# Mutating an antibody Fv against the cell fate regulator YlbF

The surface this antibody covers is almost entirely helical, with aliphatic and aromatic side chains set among charged and polar ones. It belongs to YlbF, a YheA/YmcA/DUF963-family protein from Anaerobranca.

Target sequence: MNIYDKAYELAKSLKELPEYKEYQRLAEIIKKDSNTLEILLDFRKKNYEIQKMQLAGKTVDPKKIEEGKKLYEIIKLNKYANDFLAMEYRLGKIILDLQRILGESIKMEFPVEDITH

Starting Fv: VH: QVQLQQSGPGLVKPSQTLSLTCGISGDLSHTRYGEWNWLRQSPSRGLEWLGRTYMSSSGKNDYAVSMKSRITINPDTSRNQFSLQLNSVTPEDTAVYYCARNGDLEDISLRDAIGVWGRGTLVTVSS VL: QSVLTQPPSASGTPGQRVTISCSGSSSYFFLMMVNWYQQVPGKPPKLLIYYNNERASGVSDRFSGSKSGTSASLAISGLQSEDEADYYCEATGQYIQKPVFGGGTKLTVL

A model of the two together, with the target as the first chain:
Amino acid sequence: MNIYDKAYELAKSLKELPEYKEYQRLAEIIKKDSNTLEILLDFRKKNYEIQKMQLAGKTVDPKKIEEGKKLYEIIKLNKYANDFLAMEYRLGKIILDLQRILGESIKMEFPVEDITH
Amino acid sequence: QVQLQQSGPGLVKPSQTLSLTCGISGDLSHTRYGEWNWLRQSPSRGLEWLGRTYMSSSGKNDYAVSMKSRITINPDTSRNQFSLQLNSVTPEDTAVYYCARNGDLEDISLRDAIGVWGRGTLVTVSS
Amino acid sequence: QSVLTQPPSASGTPGQRVTISCSGSSSYFFLMMVNWYQQVPGKPPKLLIYYNNERASGVSDRFSGSKSGTSASLAISGLQSEDEADYYCEATGQYIQKPVFGGGTKLTVL
Repeated sequence: MNIYDKAYELAKSLKELPEYKEYQRLAEIIKKDSNTLEILLDFRKKNYEIQKMQLAGKTVDPKKIEEGKKLYEIIKLNKYANDFLAMEYRLGKIILDLQRILGESIKMEFPVEDITH
Repeated sequence: QVQLQQSGPGLVKPSQTLSLTCGISGDLSHTRYGEWNWLRQSPSRGLEWLGRTYMSSSGKNDYAVSMKSRITINPDTSRNQFSLQLNSVTPEDTAVYYCARNGDLEDISLRDAIGVWGRGTLVTVSS
Repeated sequence: QSVLTQPPSASGTPGQRVTISCSGSSSYFFLMMVNWYQQVPGKPPKLLIYYNNERASGVSDRFSGSKSGTSASLAISGLQSEDEADYYCEATGQYIQKPVFGGGTKLTVL
């Protein structure tokens, strides 16, 4: 079995995860409710912007934080949107674990100090 | 299911280095991934997260901001263990120290919660 | 640095419902998720609740969690003498995750 066959077997296993199945189910439900979809997409965009600023060590606009808090409280009242965010987060963490496994197993980096000697 | 066994001295003198080792046993197929933590607990400060390793040779560990200048966590994948070194200890470092793993082997959805705990080791820092 | 504030103690009588609060000082708390741990004296902490409101395997449905943009809560219904323990909340964020623990709440069953 070649490496691409093994990659497809991994993809098959990922598609069988309860988190993936629930994510897909919730995505289809939310897409049919344009109000919920719009609020969810706006919250995700603000969340991403806030986290990007935190990662850069920068101060986040307090207005953006307040808007995010308001959206969170609305989303929290919608079970489908709230559950979708939870599944998306869980899947994201699994993908990060896979990336770490691959990165640690295959060393493509060449030390600069070795080259300069 | 993995089990965690802690070892190391229970008494350390001030200004010296506290060293503990966490051995991993049971289903070792899961040592290649996940988050492996050191924590401590004392009456004055409660439960504190100290840092974690991903059991990776890259050495990309995460440390608590308050501990970053004094702490090193060393993964050893060949021996299925990871260690804690805490430099320049004072009596305020006296605590029960825990090693722990995020998640549960049977439920990867617990990925961000600390699901497996060692029994704890009391380390006293005293003259 | 983020601080999680819990009441130092709580109490109830058998059969009552008790809640334990966990308040975050960080303006980013609404982006975090909360886990809850039970610690019986002489033992390590045990995971009860993860992702704000999900029960860990084997945890009684008498335990429930909830979270708002500024606080989280652990509720114990039908209080029993074996629920007497210390309870800790933990918060962590997406992508840049460094766990922060609350100070703990000692629950007494009267």

All structures and binding effects here come from computation, not from laboratory tests. Numbering runs sequentially along each chain rather than by an antibody scheme. Each mutant is built on and compared with the baseline, the best design so far.

## Light-chain L31Y

Status of L31Y: predicted affinity falls far below the baseline. In CDR-L1, the leucine lies against target N47 and I50. With tyrosine, the complex cannot be modelled reliably, so the new contacts are unknown. The larger, rigid ring may not fit here.

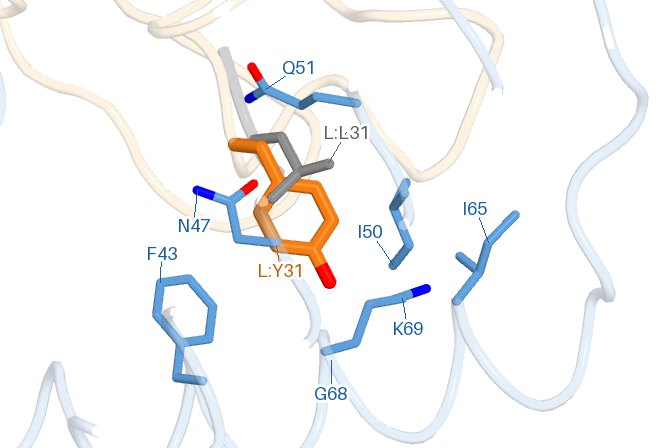
Light-chain L31Y near target N47 and I50, with the old side chain gray, the new one orange and target residues blue. Dashes in these pictures mark polar contacts in a single prediction; only those that persist from model to model count as bonds in the text.

## Light-chain Y51M

A change is made in CDR-L2, Y51M, and predicted binding improves. The tyrosine touches target Y89, whereas methionine also reaches A86 and R90. Its flexible, nonpolar chain probably follows the helix surface better than a ring can. This mutant becomes the baseline.

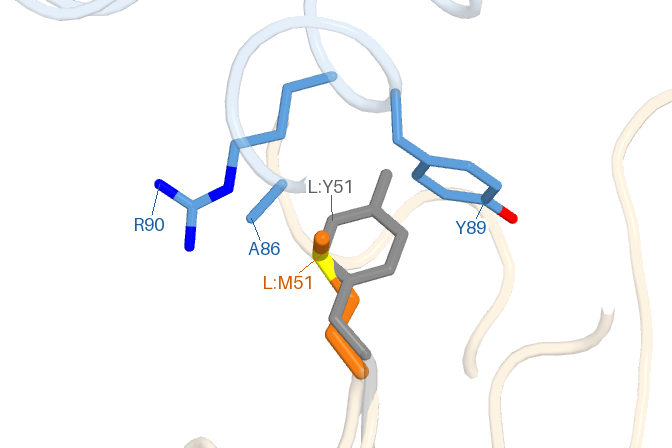
Light-chain Y51M with target A86, Y89 and R90.

## Light-chain Q97L

Here is the call for Q97L: predicted binding is down. This CDR-L3 glutamine hydrogen-bonds to target Q54, which leucine only grazes. Light-chain M51 also loses contact with target A86. The mutation seems to give up a polar bond for little packing, and the glutamine stays.

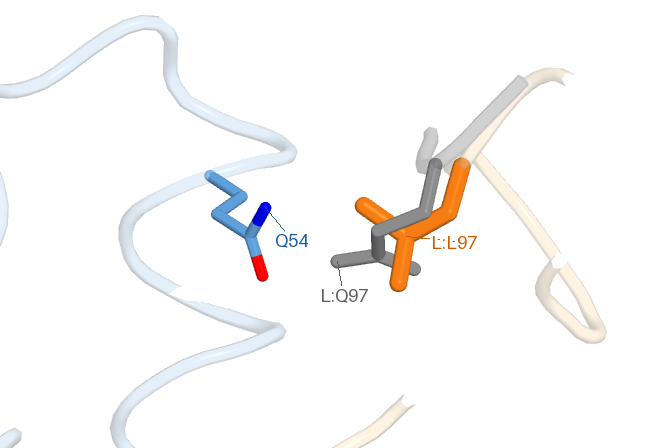
Light-chain Q97L beside target Q54.

## Heavy-chain Y54V and D112E

The Y54V/D112E mutant is predicted to underperform the baseline by a wide margin. Heavy-chain Y54 in CDR-H2 rests against target R100, while D112 in CDR-H3 just brushes target Y89 and K93. Valine removes a ring and glutamate lengthens an acid, but no dependable complex emerges and the blame cannot be divided. Both are dropped.

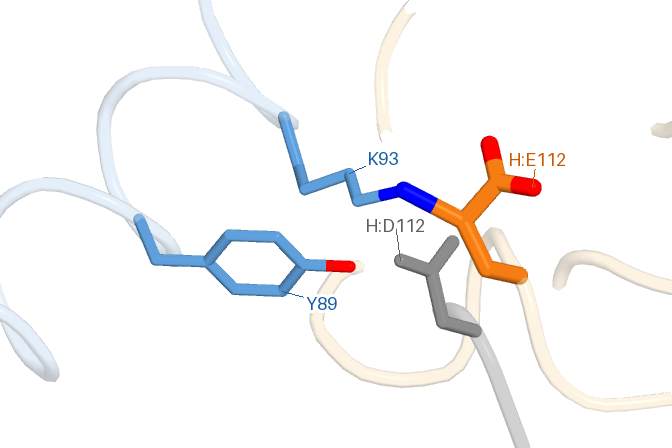
Heavy-chain D112E with target Y89 and K93.

## Heavy-chain Y54I

Status of Y54I: predicted affinity is greatly diminished. The model cannot place this mutant with confidence. Tyrosine offers target R100 a flat aromatic face, a common partner for arginine, and branched isoleucine presumably cannot stand in for it. The tyrosine remains.

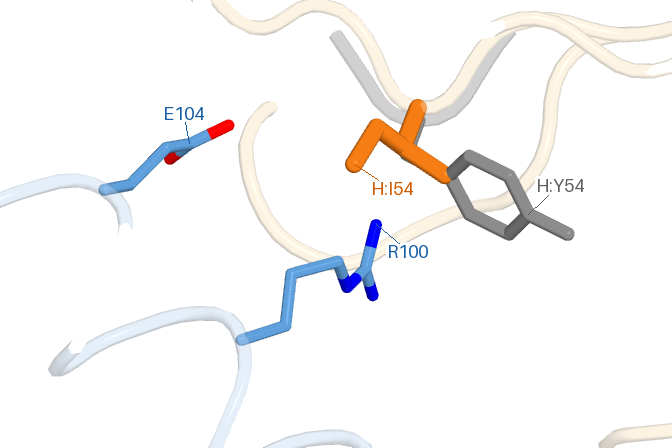
Heavy-chain Y54I near target R100 and E104.

## Light-chain L31F and Y95R

Two changes are made, L31F and Y95R, and predicted binding declines steeply. In the baseline, light-chain L31 contacts target N47, and Y95 in CDR-L3 contacts target Q51. The mutant yields no trustworthy arrangement. A ring at position 31 recalls L31Y, but the new charge at 95 could also be responsible. Neither is kept.

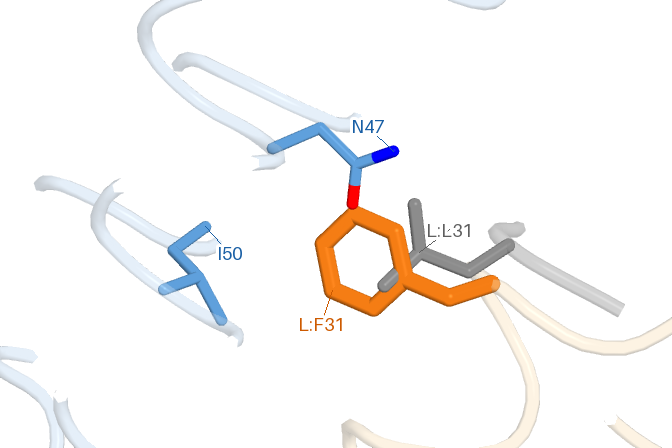
Light-chain L31F with target N47 and I50.

## Light-chain Q94E

The call for Q94E is that predicted binding is sharply down. This CDR-L3 glutamine hydrogen-bonds to the backbone of target Y89 and lies against Y89 and K93. Glutamate has nearly the same shape, yet leaves the binding mode uncertain. Shedding water from a charge in this close-packed spot may cost more than the nearby lysine repays. The baseline stands.

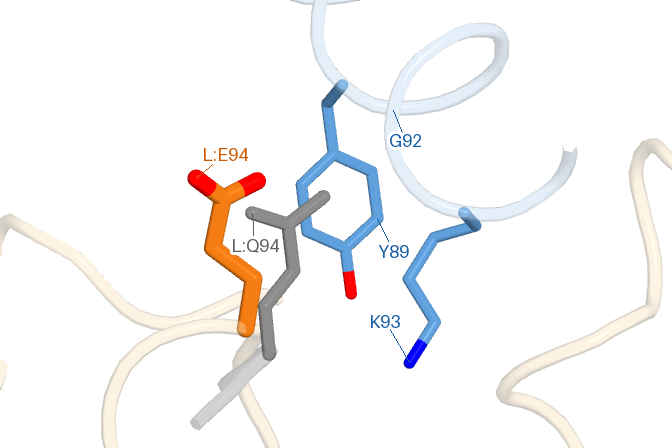
Light-chain Q94E near target Y89, G92 and K93.

## Light-chain S27L and M33I

The S27L/M33I mutant's predicted binding falls well short of the baseline. Within CDR-L1, S27 touches target I65 and M33 touches target Y89. Added bulk at 27 or branching at 33 might disturb the loop, but there is no reliable structure to show which. Both are discarded.

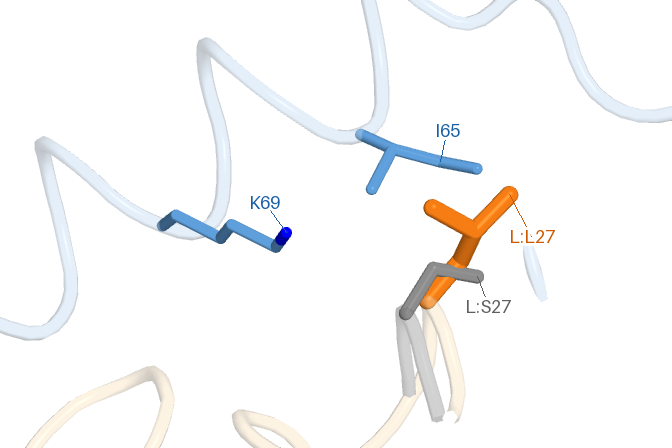
Light-chain S27L beside target I65 and K69.

## Light-chain Q94L

Status of Q94L: predicted affinity improves over the baseline. Leucine gives up the glutamine's hydrogen bond, keeps contact with target Y89 and K93, and adds G92 and L96. Light-chain I96 also gains contact with target Q51. Taken with Q94E, this suggests that the site rewards nonpolar packing, with the target's glycine leaving room for it. The mutation is carried forward.

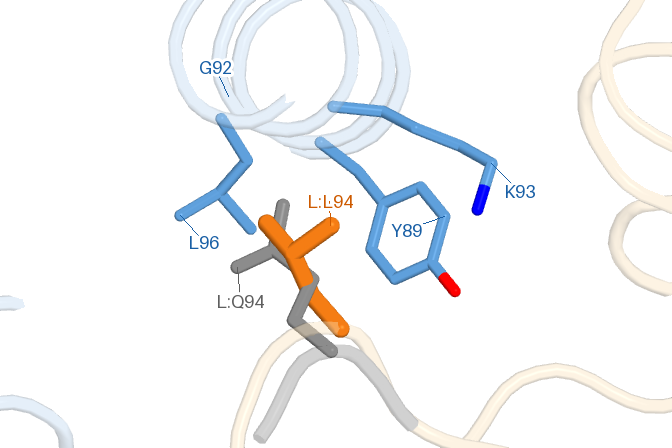
Light-chain Q94L among target Y89, G92, K93 and L96.

## Heavy-chain Y54T

The heavy chain receives Y54T, and predicted binding declines. Threonine still touches target R100 and adds a hydrogen bond to E104. CDR-H3 rearranges its contacts: R111 trades a salt bridge with target E19 for one with D97, and D112 loses its bridge to target R90, although L105 and I108 gain packing. As with isoleucine, a branched side chain seems a poor substitute for the ring, so tyrosine stays.

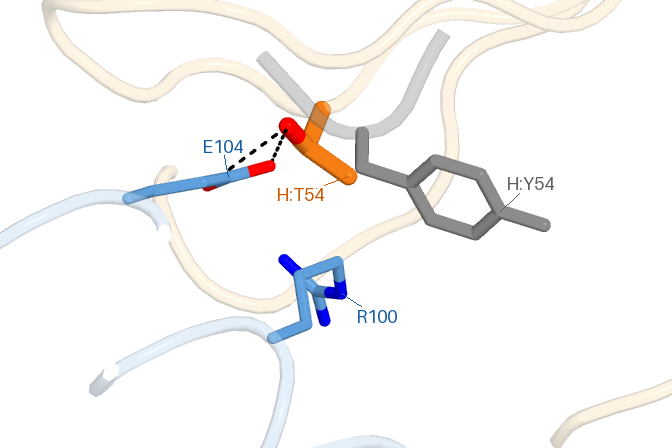
Heavy-chain Y54T with target R100 and E104.

## Light-chain M51Y

For the reversion M51Y, the call is that predicted binding is down. Tyrosine touches target Y89 and R90 but misses A86. Heavy-chain R111 also moves from target E19 and I94 to D97. Methionine is thus preferred in a second background and is kept.

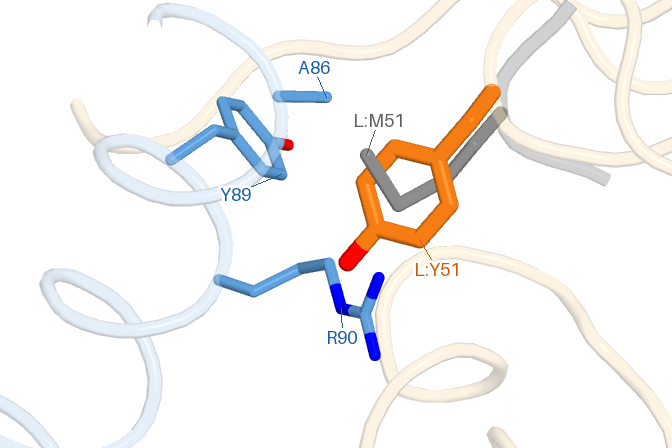
Light-chain M51Y against target A86, Y89 and R90.

## Light-chain F30Y

The F30Y mutant's predicted binding roughly parallels the baseline. Either ring in CDR-L1 nestles among target F43, G68, K69 and Y72, and the hydroxyl finds no new partner. Heavy-chain salt bridges shift and light-chain K67 loses its hydrogen bond to target Y72, with little net effect. Phenylalanine stays.

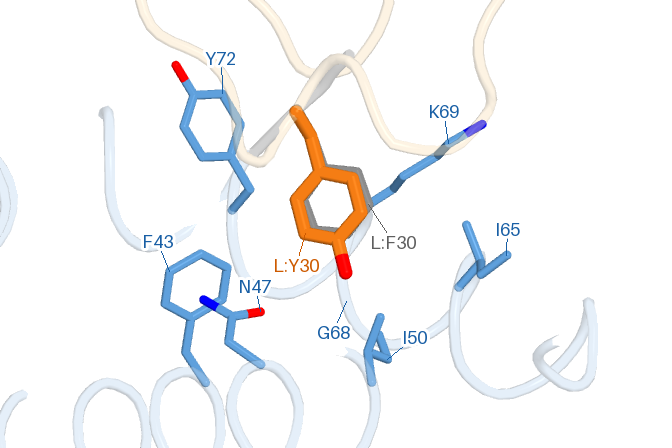
Light-chain F30Y with target F43, G68, K69 and Y72.

## Light-chain N52D and E54Y

Status of N52D with E54Y: predicted affinity rises above the baseline. In CDR-L2, N52 has no persistent target contact and E54 only skims target R90. The new aspartate forms a salt bridge with target K76, while the new tyrosine hydrogen-bonds to target D83 and covers A86. Light-chain M51 loses target A86, and light-chain I96 loses target Q51. Both new residues look well matched to their partners, but neither is tested alone, so the credit goes to the pair. Both enter the baseline.

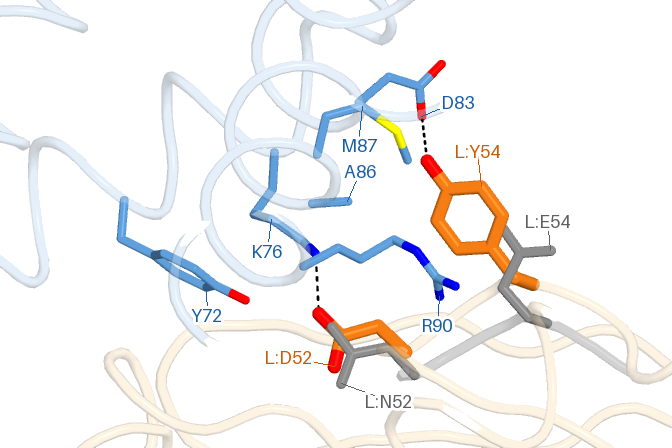
Light-chain N52D and E54Y near target K76, D83, A86 and R90.

## Light-chain Y28A

CDR-L1 receives Y28A, and the predicted outcome is a large decline. The tyrosine spans target I50, Q54, V60 and I65, whereas alanine scarcely reaches Q54. Heavy-chain D112 also loses its salt bridge to target R90. Uncovering this mostly hydrophobic patch is the likely cost, and the tyrosine is retained.

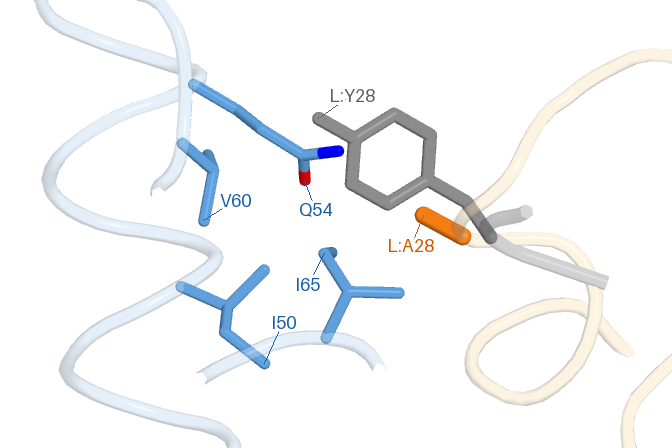
Light-chain Y28A with target I50, Q54, V60 and I65.

## Heavy-chain G34A

Here is the call for G34A: predicted binding is essentially flat. Neither residue makes lasting contact with the target from this CDR-H1 position. Heavy-chain D107 comes near the like-charged target E19, without evident consequence. The baseline is unchanged.

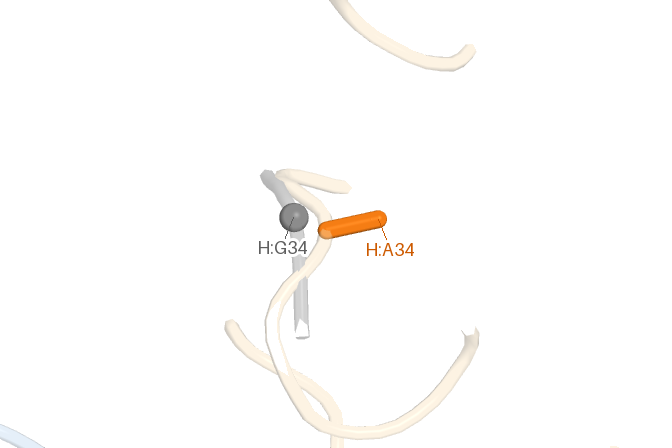
Heavy-chain G34A, with no target residue close enough to be drawn.

## What the target wants from a binder

The best design carries light-chain Y51M, N52D, E54Y and Q94L. It is predicted to bind far better than the starting Fv, and its interface is modelled with confidence.

Final Fv: VH: QVQLQQSGPGLVKPSQTLSLTCGISGDLSHTRYGEWNWLRQSPSRGLEWLGRTYMSSSGKNDYAVSMKSRITINPDTSRNQFSLQLNSVTPEDTAVYYCARNGDLEDISLRDAIGVWGRGTLVTVSS VL: QSVLTQPPSASGTPGQRVTISCSGSSSYFFLMMVNWYQQVPGKPPKLLIYMDNYRASGVSDRFSGSKSGTSASLAISGLQSEDEADYYCEATGLYIQKPVFGGGTKLTVL

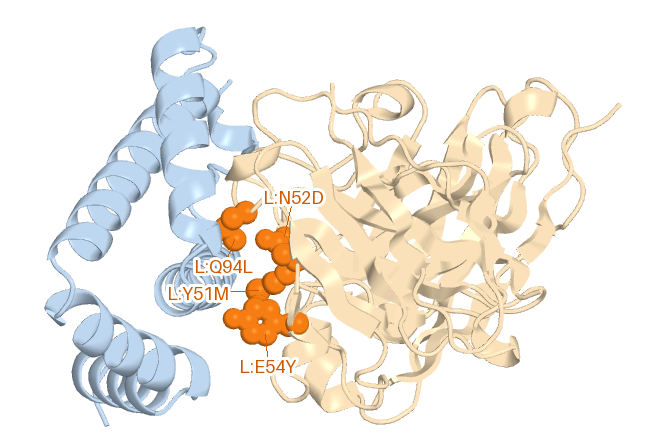
The final complex, with the target pale blue, the binder pale orange and side chains that differ from the start as orange spheres.

The predictions favor aromatic rings at light-chain 28, over target I50, V60 and I65, and at heavy-chain 54, against target R100. Either phenylalanine or tyrosine serves at light-chain 30, beside target F43 and Y72. Along the helix bearing target Y89, they favor nonpolar side chains without rings: methionine at light-chain 51 and leucine at light-chain 94.

Polar partners complete the modelled interface. Light-chain D52 and Y54, favored as a pair, meet target K76 and D83, and glutamine is preferred to leucine at light-chain 97. Heavy-chain E35, R111 and D112 pair with target K93, E19 and R90, although these residues are not tested singly and the CDR-H3 pairings shift between mutants.

The predictions argue against tyrosine, and possibly any ring, at light-chain 31, an acid at light-chain 94, alanine at light-chain 28, and small or branched replacements for heavy-chain Y54.